Side-chain changes in a minibinder against a LytTR family protein

The target was a LytTR family DNA-binding domain-containing protein from Alphaproteobacteria.

Target sequence: MSVLEVRDGAKRVFLPLAEVTFVEAAGNYVELHRAGEAVLHRAALADLEQELADVGFVRIHRSRLVRRDAIAQVESKSSGDFTVRLADGRELAGSRRYRRPLLKP

Starting binder sequence: GVEAVRERLREAFLTEPLSAAEDLFVDQQDSVEEANSDYFSGEMERYDALGDQAGIVRAFREYQESMRRLSEEFEELLEELRALRRAA

The predicted pose of the binder on its target:
């Protein structure tokens, strides 16, 4: 069972990774997004990328991970950048530097 | 911001092969976005040191809005630069 321990001030929250669809990062902080809400967590995106690889997360942007099975559509732009549409209709920008990892199983 | 890199990118789009100019655009955008991220990360660390969880959340929200605006500005700049090149 894959859970992530998240510290929210004095609280500890054990977040099932199956509920997380994408991650947004700023420096040493990330938002773990699930079902219309987000949980703030102190982590470096690169470390989290390694930890979440087992559950199918892929990096699509310097600041963003997405779970592959949450992706409904990928649309390429003429620049080489792309947009990822999630099953819930949310759209996430991806940059061309990370397109190759997205296209591989 | 975008203004810090506008003139250099304009020059590249007028004088360099297109692929080189677009590579520079990507590199400059990444650099500006990294600096913006570093600024907000520093703000969040400051609130964290104070035990101010609400401050961290607010700073993350401000970061998200700031990055959204930067993305729009860079998209507009890219369109402008491509148009400039076509007219040259």
């Amino acid at each position: 069972m894959s859970v992530l321990e998240v510290r929210d001030g004095a609280k500890r929250v054990f977040l099932p990774l199956a509920e997380v669809t994408f991650v947004e990062a700023a420096g040493n902080y990330v938002e773990l997004h699930r079902a219309g809400e987000a949980v703030l967590h102190r982590a470096a995106l690169a470390d989290l990328e390694q930890e979440l690889a087992d559950v199918g997360f892929v990096r699509i942007h310097r600041s963003r991970l997405v779970r592959r099975d949450a992706i409904a559509q990928v649309e390429s732009k003429s620049s080489g950048d792309f947009t990822v549409r999630l099953a819930d209709g949310r759209e996430l920008a991806g940059s061309r530097r990370y397109r190759r990892p997205l296209l591989k199983p | 911001g975008v203004e810090a890199v506008r003139e250099r990118l304009r020059e590249a789009f007028l004088t360099e092969p297109l692929s080189a100019a677009e590579d520079l655009f990507v590199d400059q955008q990444d650099s500006v976005e990294e600096a913006n991220s570093d600024y907000f990360s520093g703000e969040m660390e400051r609130y964290d040191a104070l035990g101010d969880q609400a401050g961290i959340v607010r700073a993350f929200r401000e970061y998200q809005e700031s990055m959204r605006r930067l993305s729009e500005e860079f998209e507009e700049l890219l369109e402008e630069l491509r148009a400039l090149r076509r007219a040259a």

All structures and binding effects were computed rather than measured, and may be mistaken.

The first candidate, V26L, changed a binder valine that only grazed target R96 and R97. It probably made little difference to predicted binding, and the starting design remained the running best. The leucine rested against target R96, apparently adding too little to matter.

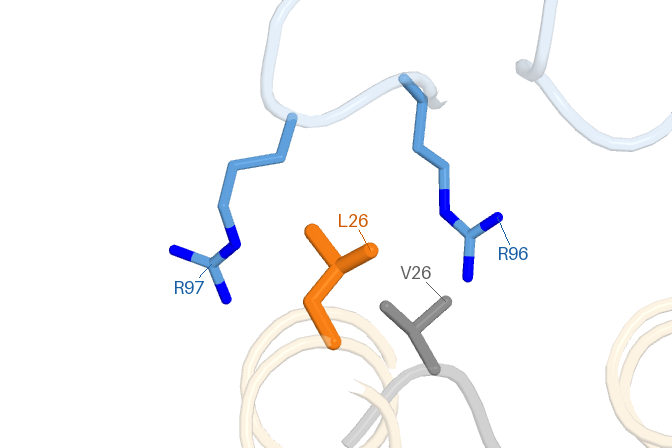
V26L beside target R96 and R97, with the old side chain gray, the new one orange and target residues blue. Dashes in these pictures mark polar contacts in a single prediction; some don't hold up in repeat predictions, and the text doesn't count them.

F60Y+R82K changed a phenylalanine lying across target E24, A25, A26, Y29, V30, E31 and L40, and an arginine that brushed target S78 and S79. The predicted effect on binding was a decrease. The tyrosine hydrogen-bonded to target E31 but covered only A26, E31 and L40, while the lysine just reached target S78. Reduced packing, together with salt bridges lost by binder D30 and E75, may have outweighed the new bond.

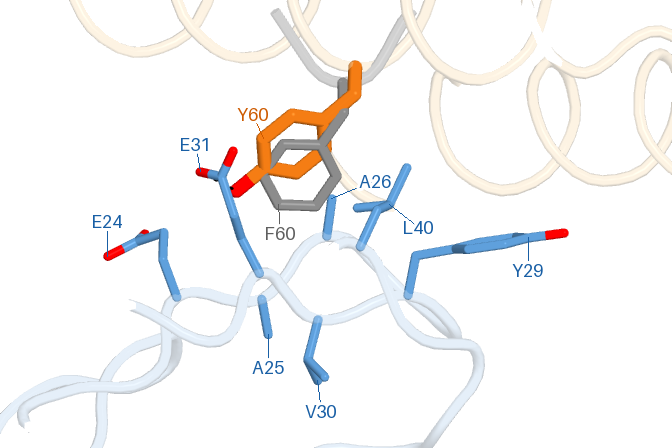
F60Y with target E24, A25, A26, Y29, V30, E31 and L40.

E45D shortened a glutamate that hydrogen-bonded to target N28, lay against Y29 and formed a salt bridge with R42. It yielded a binder predicted to grip the target more firmly, and became the running best. The aspartate kept the packing and salt bridge but bonded to target Y29, which lost its bond to binder D48. The shorter acid may have fitted better beside target Y29 and R42.

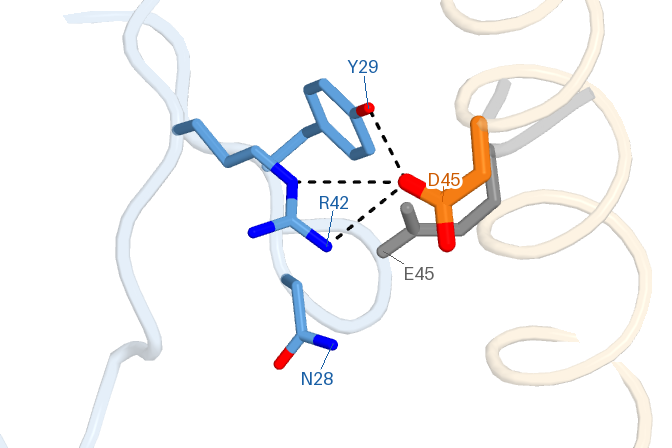
E45D with target N28, Y29 and R42.

E33Q+S37Q replaced a glutamate in marginal contact with target H61 and R62, and a serine hydrogen-bonded to the backbone of target G27. This binder was expected to bind less avidly than the running best. Binder Q33 made no lasting contact, while Q37 bonded to the backbone of target A25 and touched A26. Either the lost charge or the loss of the serine's bond could have been responsible.

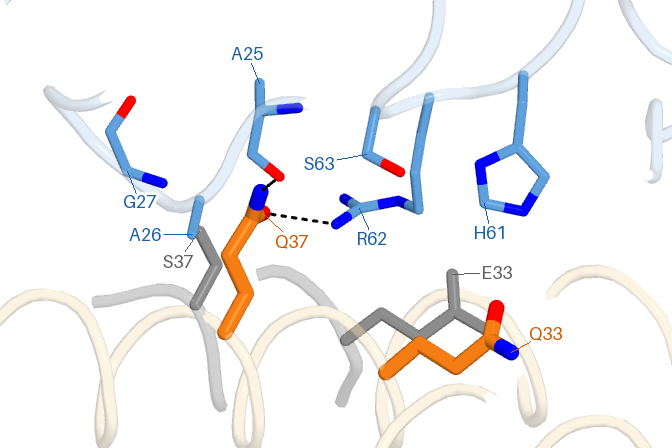
E33Q+S37Q with target A25, A26, G27, H61 and R62.

S37R+D48E changed the same serine and an aspartate salt-bridged to target R7. The pair was predicted to impair binding severely. The binder could not be placed reliably, so no contacts explained the result, although arginine may have been too large so near the target backbone.

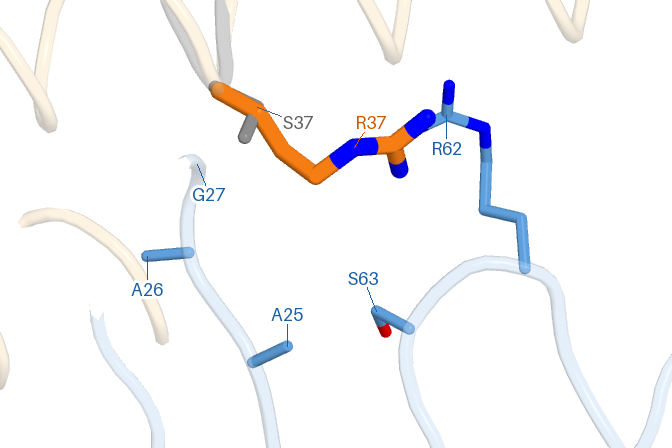
S37R laid onto the earlier design's pose, with target A25, A26, G27, R62 and S63.

E33R+L78M altered the glutamate near target H61 and R62, and a leucine that skimmed target S79 and R96. The computed effect was a large decrease in binding. The binder's position was again uncertain. Repulsion from target R62 was plausible, but the two changes could not be separated.

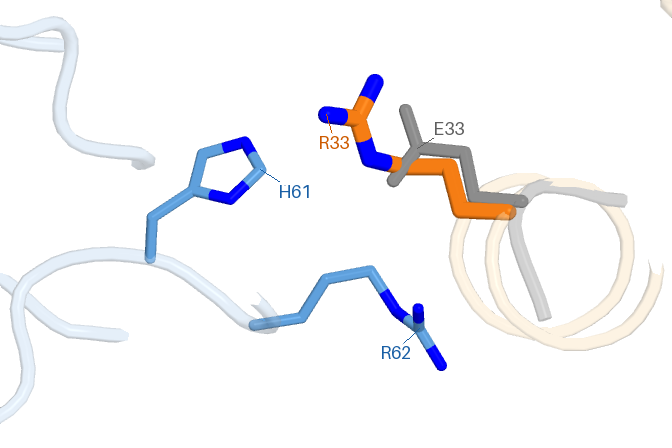
E33R laid onto the earlier design's pose, with target H61 and R62.

D23E+Q29R changed two binder residues without stable target contacts. The resulting binder was predicted to hold the target more firmly, and both changes joined E45D in the running best. Binder E23 formed salt bridges with target R96 and R97, and binder R29 with target D81. Both longer side chains seemed to bring complementary charges within reach, though their separate contributions were unknown.

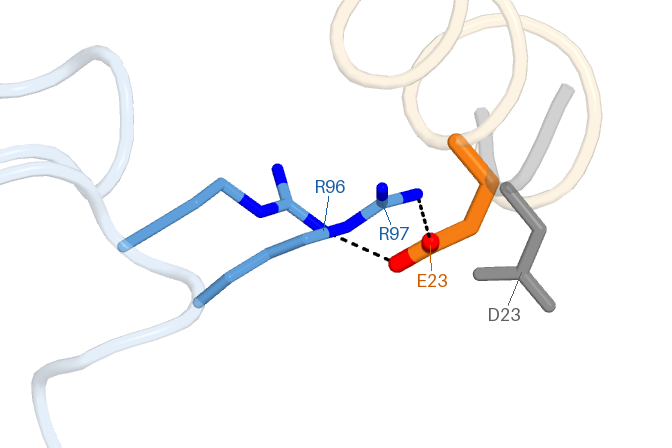
D23E with target R96 and R97.

F60W+Q64Y enlarged the broadly packed phenylalanine and replaced a glutamine hydrogen-bonded to target E31. This candidate was expected to bind far less avidly than the running best. The tryptophan covered the same surface and bonded to target E31, but the tyrosine found no partner and binder E23 lost its salt bridges. Either bulky ring might have shifted the binder.

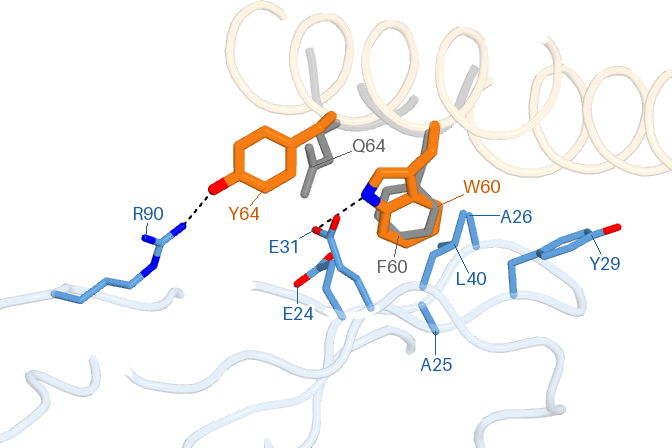
F60W+Q64Y with target E24, A26, Y29, E31, L40 and R90.

E33W alone replaced the glutamate at the fringe of target H61 and R62. It probably weakened binding greatly, according to the prediction. The tryptophan lay against target H61, but binder E23 lost its bridge to target R97, and binder V26 its packing on target R96. Despite its sparse contacts, the glutamate apparently mattered for its charge or size.

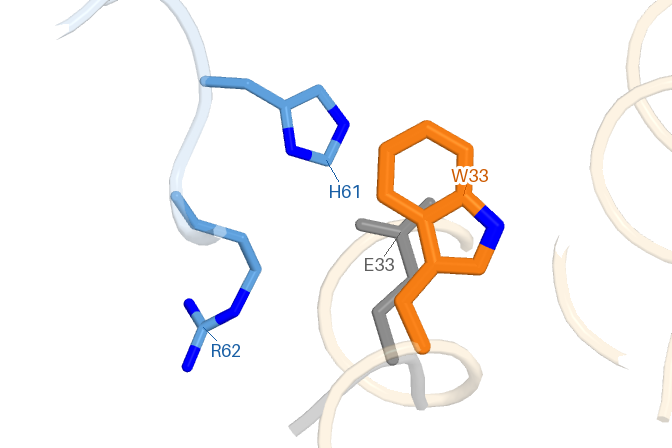
E33W with target H61 and R62.

Y63L removed a tyrosine that covered target A25 and A26 and hydrogen-bonded to the A25 backbone. The modelled result was a large decrease in binding. Leucine touched only target A26, and binder E23 lost its salt bridges. The tyrosine's ring and hydroxyl likely anchored the helix in a way that a shorter, nonpolar side chain could not.

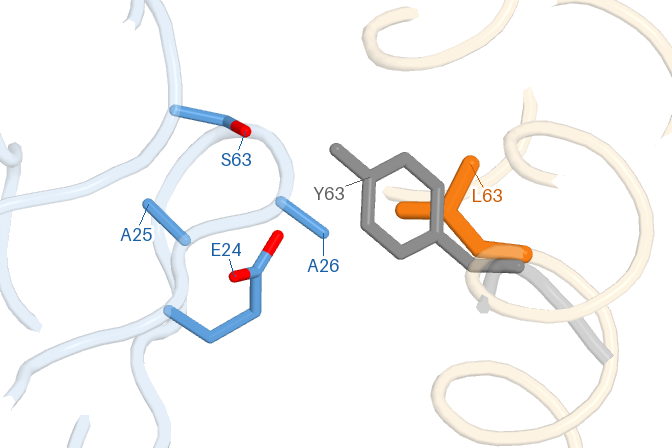
Y63L with target E24, A25, A26 and S63.

E33D+S37Y shortened the glutamate near target R62 and enlarged the serine bonded to target G27. This gave a binder predicted to grip far less firmly than the running best. Binder D33 made no stable contact, while Y37 kept the backbone bond and added packing on target A26, R62 and S63. Binder E23, V26 and S41 lost contacts as others gained them, suggesting a less favorable seating.

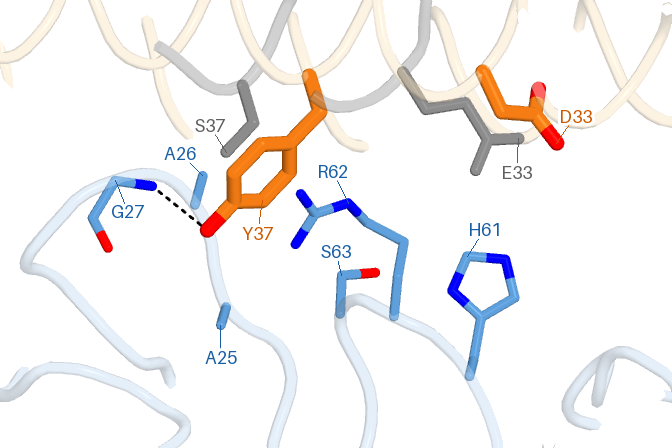
E33D+S37Y with target A26, G27, H61, R62 and S63.

R29E+Y63N reversed the charge paired with target D81 and replaced the tyrosine on target A25 and A26. The binder was expected to bind less avidly than the running best. Binder E29 had no partner, N63 touched only target A26, and E23 lost its salt bridges. The broken charge pairs and the missing backbone bond could each have contributed.

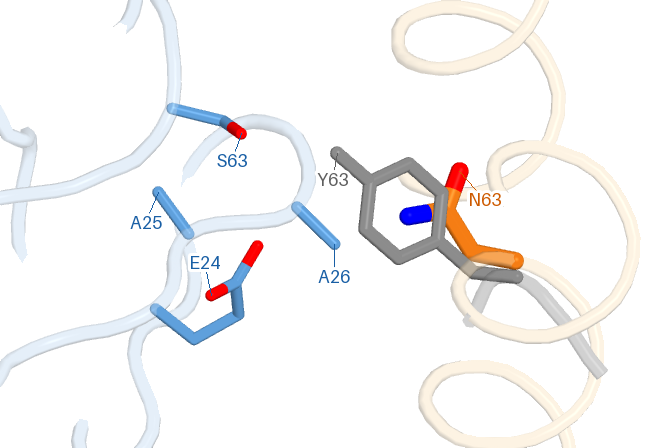
Y63N with target E24, A25, A26 and S63.

D27Y replaced an aspartate salt-bridged to target R97. It was predicted to impair binding sharply. The tyrosine did not engage the target, and binder E23 lost its bridges too, suggesting that the aspartate helped hold this acidic stretch against the target's arginines.

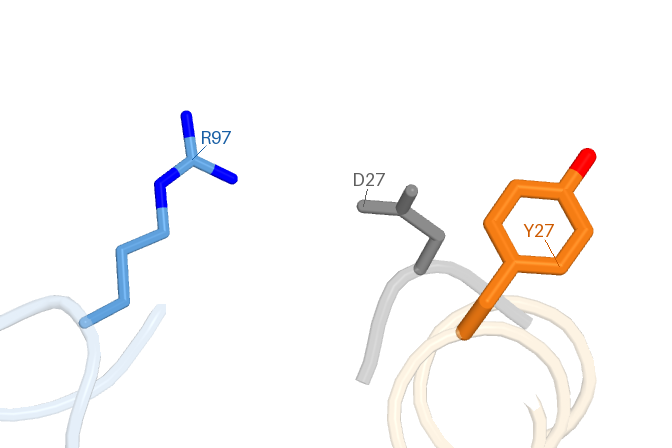
D27Y with target R97.

V26L+E33R changed the valine, now packed against target R96 and R97, and the glutamate near target H61 and R62. The predicted effect was a large decrease in binding, and no reliable bound arrangement emerged. E33R was the likelier cause, since V26L had been neutral earlier and every candidate altering binder E33 had fared worse.

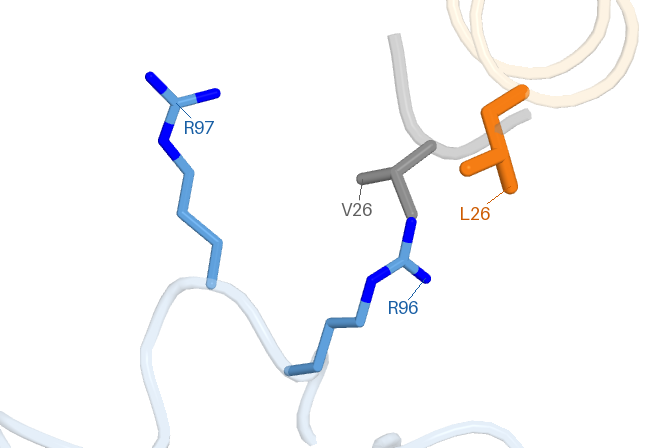
V26L with target R96 and R97.

M67E replaced a methionine with no persistent target contact. It yielded a binder predicted to grip more firmly, and was carried into the running best. The glutamate made no lasting contact either, so direct interactions did not explain the gain. A new hydrogen bond between binder Q64 and target E24 hinted at an indirect effect.

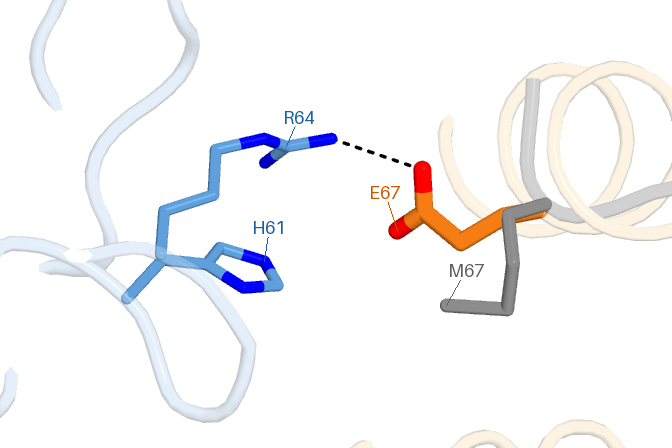
M67E with target H61 and R64.

V26L+I56M changed the valine on target R96 and R97 and an isoleucine on target Y29 and L40. This binder was expected to bind more avidly, and became the running best. Both positions kept their partners. The backbone of binder E23 gained a hydrogen bond to target R97, binder M44 reached target L40, and binder R82 bonded to the target S79 backbone, although binder F60 left target Y29. The longer nonpolar side chains may have improved the seating. V26L had been neutral only in an earlier background, so neither change could be credited alone.

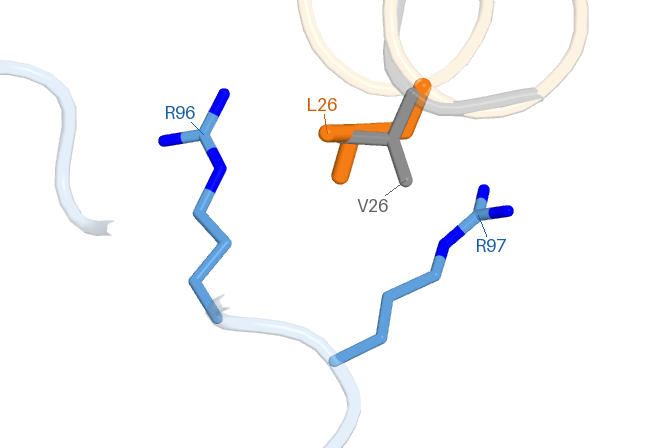
V26L with target R96 and R97.

S41Q+Q53N replaced a serine that touched target G27 and bonded to the N28 backbone, and a glutamine bonded to the backbone of target G9. The computed effect on binding was a decrease. Binder Q41 kept its bond and packed more widely, but N53 merely rested against target G9. That lost bond, or contacts lost by binder M44 and R82, may have outweighed the gains.

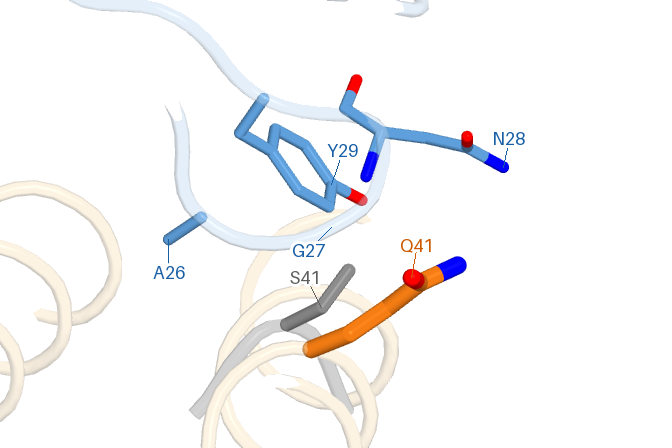
S41Q with target A26, G27, N28 and Y29.

D27E+M44V lengthened the aspartate paired with target R97 and shortened a methionine lying on target Y29 and L40. The pair probably impaired binding, as modelled. Binder E27 only grazed target R97, and V44 no longer reached target L40. Keeping charge and nonpolar character was apparently insufficient without suitable length.

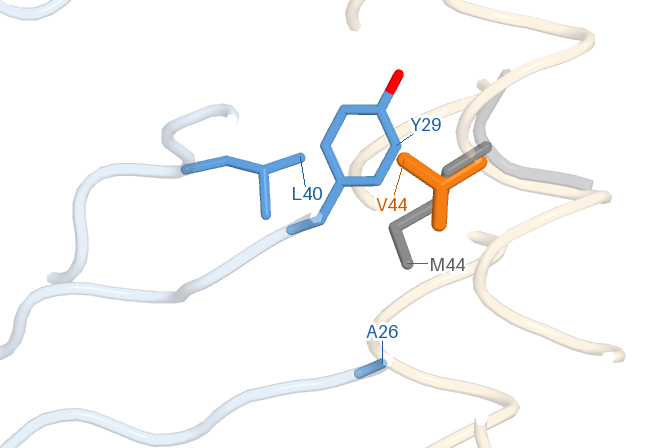
M44V with target A26, Y29 and L40.

The best design overall carried D23E+V26L+Q29R+E45D+I56M+M67E and was predicted to bind far better than the starting design.

Final binder sequence: GVEAVRERLREAFLTEPLSAAEELFLDQRDSVEEANSDYFSGEMDRYDALGDQAGMVRAFREYQESERRLSEEFEELLEELRALRRAA

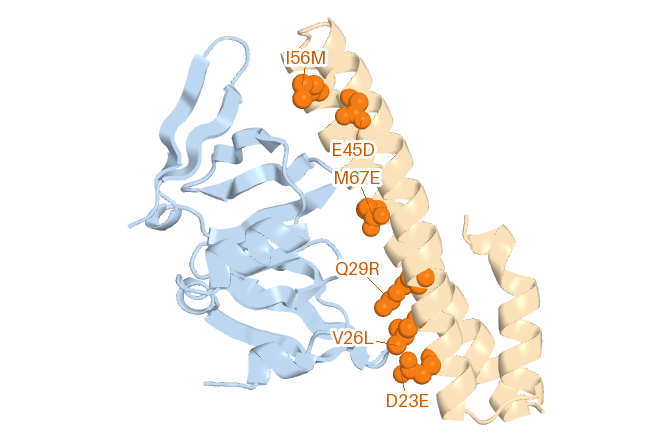
The final complex, with the target pale blue, the binder pale orange and side chains differing from the start as orange spheres.

The predictions favored a binder with F60 and Y63 over the target strand around A25 and A26, Q64 bonding to target E24 and E31, and flexible, nonpolar M44 and M56 against target Y29 and L40. Small serines at binder positions 37 and 41 suited the backbone of the target's G27–N28 loop. Around this core they favored complementary charges: binder E23, D27 and D30 toward target R97, binder R29 toward target D81, binder D45 toward target R42, and binder E33 beside target R62. They disfavored aromatic replacements for binder D27 or E33 and loss of the tyrosine at 63. On the weaker evidence of paired changes, they also disfavored a positive charge at binder position 33 and bulkier side chains at 37, 41, 60 and 64, even where these added contacts.